Designing a minibinder against a DNA methyltransferase

How can a small protein cover a surface that mixes oily side chains, charged groups and a stretch of backbone available for hydrogen bonding? That is the problem posed by this site on a DNA methyltransferase, where a strand lies among helices and loops. Every structure and every effect on binding described here is inferred by computation, and none has been measured.

The target sequence is: MGVDIAPQPRYPFEFVQAEAIQFLLTYGHRFDFIHASPPCQLYSKTQRIMQNDHPDLLAPTREALNAVGVPWVIENVMGAEPEMRNPVLLCGAYFGLNTYRHRLFEPGGWELKEPDHPEHVRRQTKMGRRRKPDEMGIYVGNFIGVDDAKEDLGVPWMSREGIRECIPPAYTEYVGKAFLEQLH

The starting binder, 68 residues long, is: MKKSKLYALFLKDPDGNSVSFFFYELEGRKILFISGDFVSPLYDPSKVKSKIKFKVKKFEFEISVVES

Predicted starting complex, target first:
């Protein structure tokens, strides 16, 4: 009996998640730290149109990470906060970026220190135009200014699609540095 | 902060859903970074030293080695 790696057409989303979970359970113990960014599109779209009956897509990931038993962090958008446990907020303003890009980071097996959240003194630009120099970019949906977004997020290589979902490299550097500092 | 080479594995299904695995070291510690849906912000594609693409059935895979 072999494992069928071809997905059933009606469950493609679940197949790629199952592959990530299986990898974690099989090989996760070989790493000193694990960062997981589960897909967030369902949370964003569903929360705009659904009342409350939203499945917890983070729990399978958290269960796998806990079973592996090494320090970890789960990253997601603000809309996922009800499903996260004591998440830490990272804001682009803390890193001097021209976008707030709030993201939540739930640590497991270690403590992630939340930086001071800067006051939001600059307003966010409106959808449908490029940001002005005194505004913060909002780079979701059908935003204008892909080149501005690449610069503001620090991801000059990203496509428009990637820009909607990514976190700035500054965030992953912050988390990685914080982890290394706790090993001392 | 010193990083080793970064290895990236991308898996894409026929419907375009993806998961990405990134493997690297920070000061001797082995890091696994898993992301759904898009390329991780960990590297600039112009830094890729070598790339191997292949398919298994209808799934597309790409393995990349990135200079640290």
């Amino acid at each position: 009996m072999g494992v069928d790696i071809a997905p059933q057409p009606r469950y493609p989303f679940e197949f790629v998640q199952a592959e990530a979970i299986q990898f974690l359970l099989t090989y996760g113990h070989r790493f000193d730290f694990i960062h997981a960014s589960p897909p967030c599109q369902l949370y964003s779209k569903t929360q705009r149109i659904m009342q409350n009956d939203h499945p917890d897509l983070l729990a399978p990931t958290r269960e796998a990470l806990n079973a592996v038993g090494v320090p970890w962090v789960i990253e997601n958008v603000m809309g996922a906060e009800p499903e996260m446990r004591n998440p830490v907020l990272l804001c682009g303003a803390y890193f001097g970026l021209n976008t707030y890009r709030h993201r939540l980071f739930e640590p497991g097996g270690w403590e992630l220190k939340e930086p001071d959240h800067p006051e939001h003194v600059r307003r966010q630009t409106k959808m449908g135009r490029r940001r002005k120099p005194d505004e913060m970019g909002i780079y979701v949906g059908n935003f204008i200014g892909v080149d501005d977004a690449k610069e503001d997020l620090g991801v000059p290589w990203m496509s428009r699609e990637g820009i909607r979902e990514c976190i700035p490299p500054a965030y992953t550097e912050y988390v990685g540095k914080a982890f290394l500092e706790q090993l001392h | 902060m010193k990083k080793s080479k970064l290895y990236a594995l991308f898996l894409k299904d026929p419907d375009g859903n993806s998961v990405s695995f990134f493997f690297y070291e920070l000061e001797g510690r082995k890091i696994l970074f898993i992301s759904g849906d898009f390329v991780s912000p960990l590297y600039d594609p112009s830094k890729v030293k070598s790339k191997i693409k292949f398919k298994v059935k209808k799934f597309e895979f790409e393995i990349s080695v990135v200079e640290s």

In the starting model, the binder's third strand pairs with the target backbone from D32 to S37. The binder loop that follows reaches toward target W157, while other strands face target F15, V16 and F23. Each trial makes a mutation in the reference, meaning the best design so far.

What does F59→K do in the binder's fifth strand? Computed binding goes down sharply. Lysine still touches target F15, as phenylalanine does, while binder F38 loses contact with target C166. A flexible, charged chain is probably a poor substitute for an aromatic ring beside another ring.

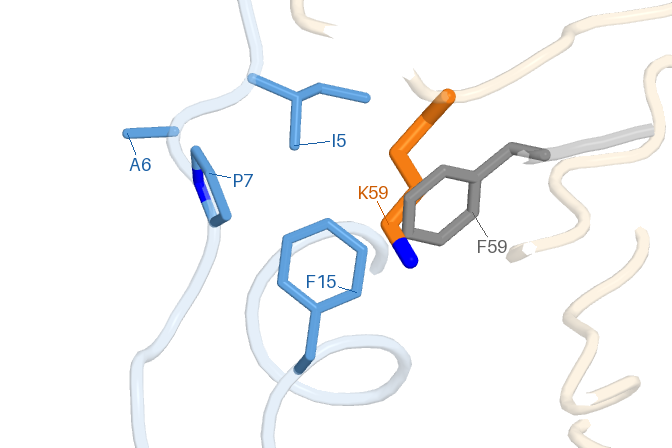
F59→K near target F15 and P7, with the old side chain in gray, the new one in orange and target residues in blue. Dashes in these pictures mark polar contacts in a single prediction; the discussion ignores those that don't recur across predictions.

How does K30→W fare in the binder's third strand? It ranks higher and becomes the reference. Either residue touches target F31 and forms backbone hydrogen bonds with target D32 and F33, so the local contacts do not explain the gain. Farther away, binder D13 and N17 now meet target F15, and binder V19 meets target E19, which may reflect a small adjustment in fit.

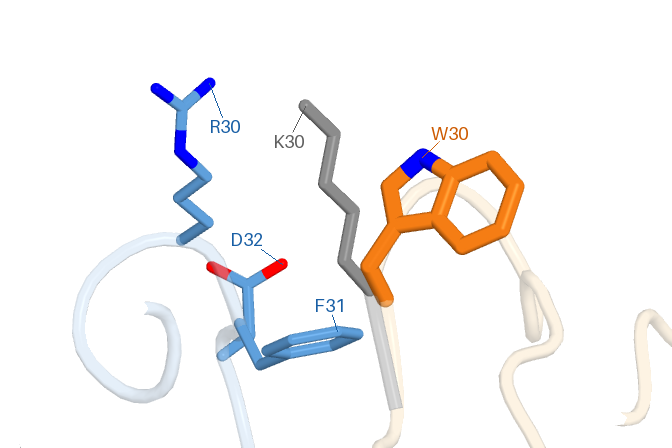
K30→W beside target R30, F31 and D32.

What follows from L42→F in the binder loop? Predicted binding is much weaker. Leucine only grazes target T172, whereas phenylalanine rests against it, and binder V39 gains contact with target M158. However, binder D13 and N17 lose target F15, and binder V19 loses target E19. The larger ring may be accommodated at the expense of the fit elsewhere.

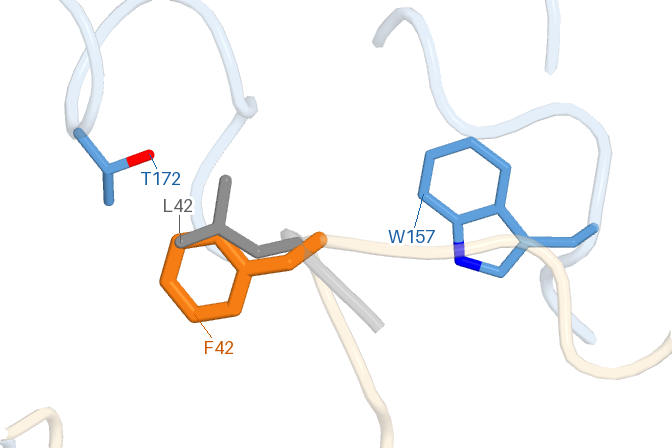
L42→F with target W157 and T172.

What happens with G36→N, just past the binder's third strand? The predicted effect is negative. Glycine makes a backbone hydrogen bond with target S37, but asparagine gives this up and only brushes target S37, P39 and E165. Binder contacts with target P12 and F15 also drop away. This bend may need the small size or backbone freedom of glycine.

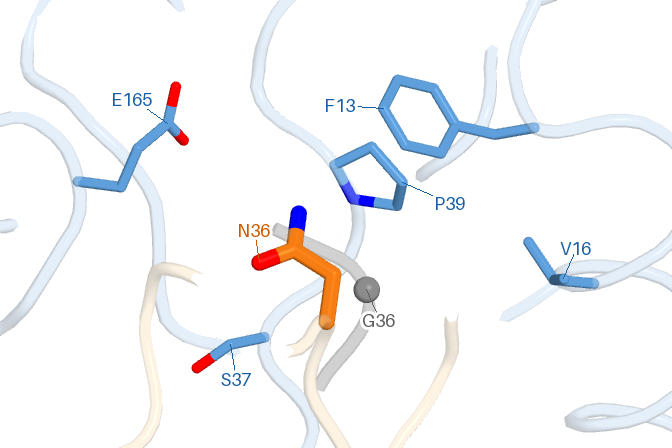
G36→N among target V16, S37, P39 and E165.

Does D13→V in the binder's first strand change the picture? Computed binding goes down. Aspartate hydrogen-bonds to target Y11 and lies against target F15, while valine finds no lasting partner. Its side chain cannot accept a hydrogen bond, which plausibly accounts for some of the loss despite the aromatic surroundings.

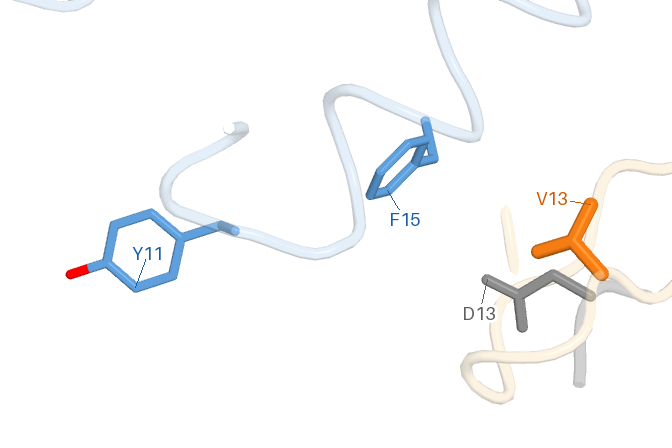
D13→V near target Y11 and F15.

What comes of D37→N in the binder loop? The ranking is about the same, and the reference stays. Aspartate touches target P39 and E165 and hydrogen-bonds to target Q41 and the backbone of C40, but its negative charge sits close to that of E165. Asparagine keeps only the P39 contact. Relief from repulsion may roughly offset the lost hydrogen bonds.

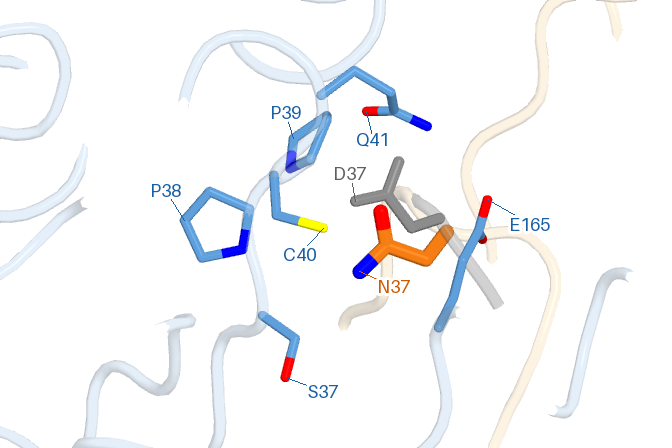
D37→N beside target P39, C40, Q41 and E165.

How does the binder loop respond to G36→A? This variant is expected to be a weaker binder. Alanine preserves the backbone hydrogen bond with target S37 and adds contact with target P39, yet binder N17 loses target P12 and F15. Since alanine and asparagine both rank lower, loss of the S37 bond cannot be the whole explanation. Even a small side chain here may disturb how the binder sits.

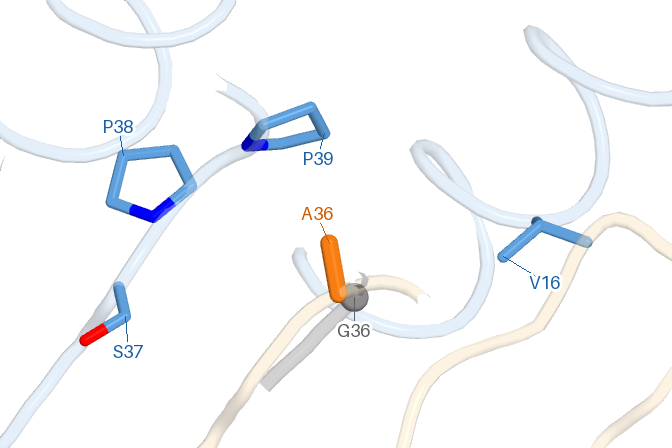
G36→A with target V16, S37, P38 and P39.

What is the effect of I31→L in the binder's third strand? The design ranks far lower. Both isomers contact target F33, and distant contacts are reshuffled, with binder D13 and N17 leaving target F15 for nearby residues. The contacts do not readily explain so large a drop. One possibility is that isoleucine, which branches next to the backbone and favors strands, better supports the pairing.

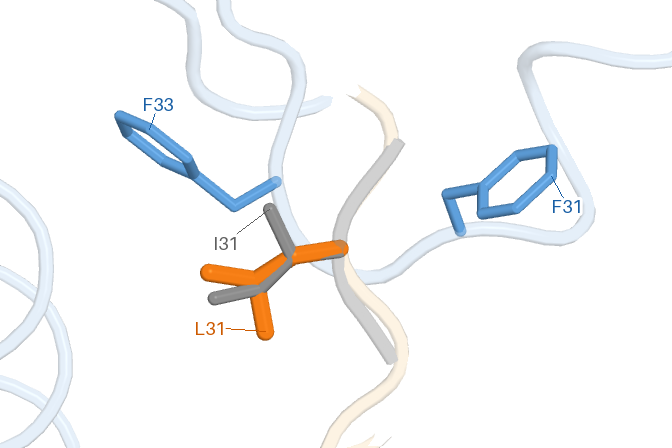
I31→L next to target F31 and F33.

Where does L42→I leave the design? Predicted binding is weaker. Isoleucine makes fuller contact with target T172 than leucine does, but binder D37 loses target P39 and its hydrogen bond to C40, and binder F38 loses target C166. Moving the side chain's branch point may alter the shape of the loop.

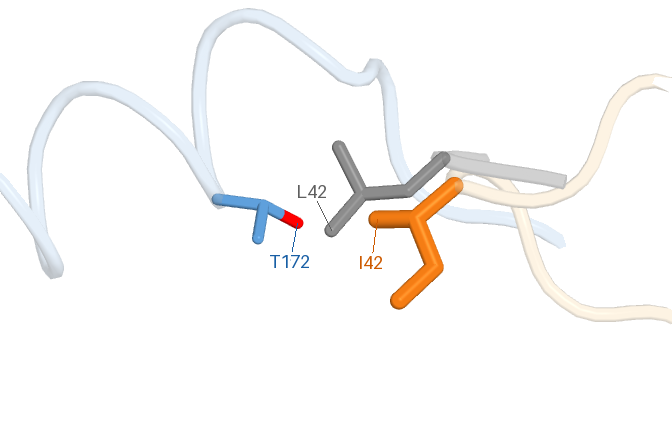
L42→I beside target T172.

What does V39→E do in the same binder loop? Computed binding goes up, and this design, which also carries W30, becomes the reference. Valine scarcely reaches target M158. Glutamate lies against target M158 and S159 and hydrogen-bonds to both the side chain and backbone of S159, while binder S40 gains a backbone hydrogen bond to target W157. The longer reach and the carboxylate's ability to accept hydrogen bonds probably outweigh the losses, which include the bond between binder G36 and target S37.

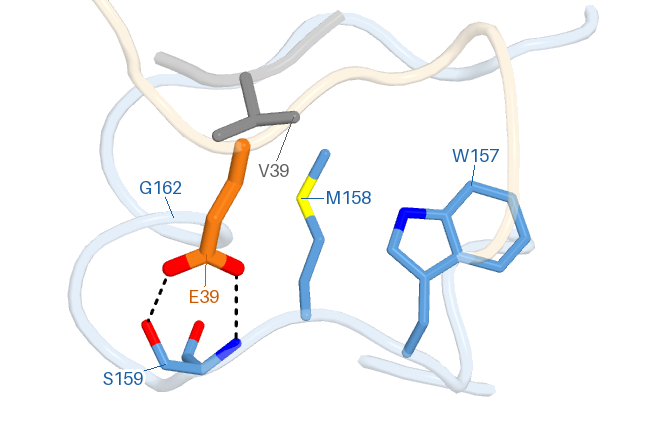
V39→E with target W157, M158, S159 and G162.

How does L42→F behave with binder E39 in place? It ranks lower. In this reference leucine sits against target T172, whereas phenylalanine only skims T172 and W157. Binder E39 loses its close fit against target M158 and S159, and binder P41 loses target I167, suggesting that the ring unsettles the surrounding loop.

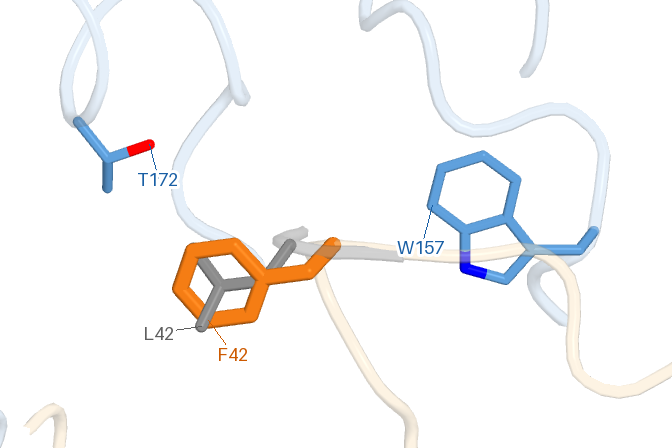
L42→F in the E39 binder, near target W157 and T172.

What happens when the binder's third strand takes F33→E? The predicted effect is strongly negative. Phenylalanine spans target H35 and T172, while glutamate retains only H35. The whole binder shifts, and its E39 and P41 lose contacts with target M158, S159 and I167. The ring appears to brace the strand against the neighboring target helix, a role that a charged side chain fills poorly.

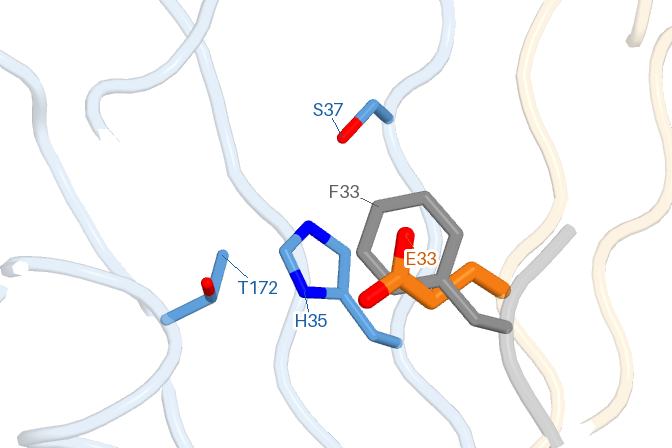
F33→E among target H35, S37 and T172.

What about D37→V in the binder loop? Predicted binding is weaker. Aspartate makes only glancing contact with target E165 in this reference, and valine settles against it, so lost contacts do not explain the result. Because asparagine is tolerated in the earlier reference, the position may prefer a polar residue, or one that suits a turn better than valine.

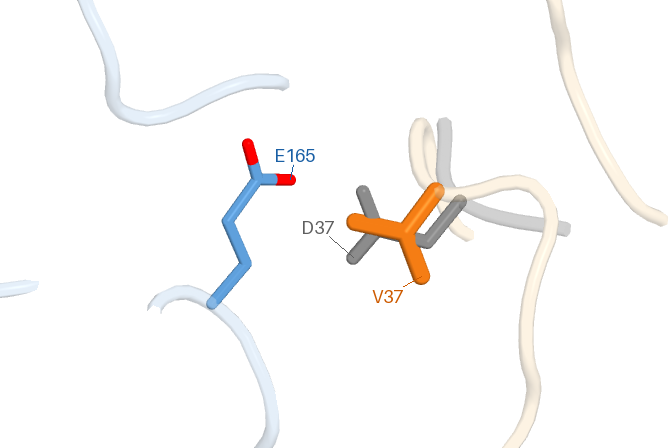
D37→V beside target E165.

What does the reversal W30→K do in the binder's third strand? Computed binding is essentially unchanged, so the reference keeps W30. The backbone hydrogen bonds to target D32 and F33 persist, and lysine touches target F31. Binder G36 regains its bond to target S37, while binder R29 loses its salt bridge to target D32. The earlier advantage of tryptophan seems to depend on the rest of the design.

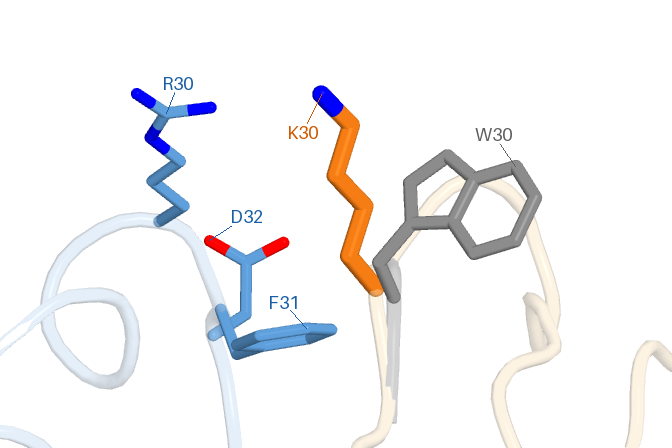
W30→K with target R30, F31 and D32.

How does R29→K, at the neighboring binder position, compare? It ranks about level with the reference and is not carried forward. Lysine keeps the contacts with target D32, L180 and L183 but lacks arginine's salt bridge to D32. That bridge apparently adds little, and the long side chain common to both residues may be enough.

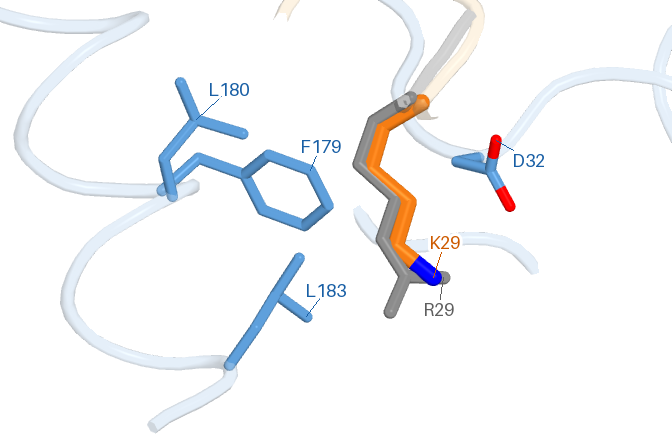
R29→K near target D32, F179, L180 and L183.

What does L42→I do alongside binder E39? Computed binding goes down. Leucine's contact with target T172 dwindles to a light touch, although binder M1 gains a backbone hydrogen bond to target E173. Both isoleucine and phenylalanine rank below leucine whether they increase or reduce contact with T172, so leucine's advantage probably lies in how its shape fits the loop as a whole.

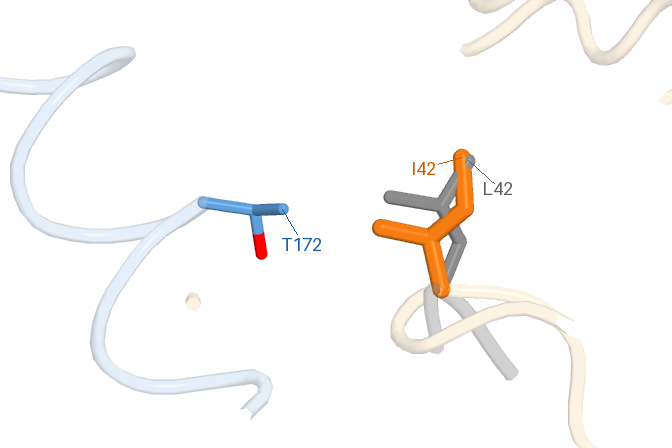
L42→I in the E39 binder, next to target T172.

The best design overall carries K30→W + V39→E. Its predicted binding is stronger than that of the starting binder, and its interface is modelled with confidence.

Its sequence is: MKKSKLYALFLKDPDGNSVSFFFYELEGRWILFISGDFESPLYDPSKVKSKIKFKVKKFEFEISVVES

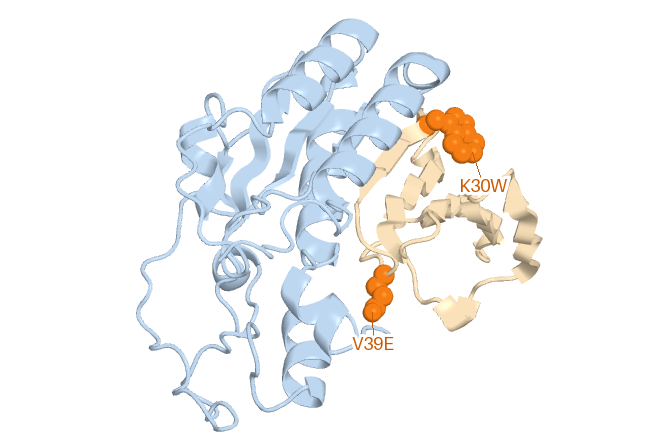
The final complex, with the target in pale blue, the binder in pale orange and the side chains from K30→W + V39→E as orange spheres.

The predictions favor a binder whose strand, at positions 30 to 34, pairs with the target backbone from D32 to S37 and presents hydrophobic side chains along it. Isoleucine is preferred to leucine at binder position 31, and phenylalanine to the charged replacements tried at 33, facing target H35 and T172, and at 59, facing target F15. Binder F21, F23, L32 and I34 also cover hydrophobic target surface, though no trial tests them. In the binder loop, the predictions favor glycine at 36, aspartate or asparagine at 37, leucine at 42, and a glutamate at 39 that can hydrogen-bond to target S159.

There is more latitude at binder position 29, which takes arginine or lysine, and at 30, where tryptophan and lysine rank alike once E39 is present. The changes to avoid, by these predictions, are putting charge in place of binder F33 or F59, putting valine in place of binder D13 or D37, adding a side chain at 36, and treating hydrophobic residues as interchangeable at 31 or 42.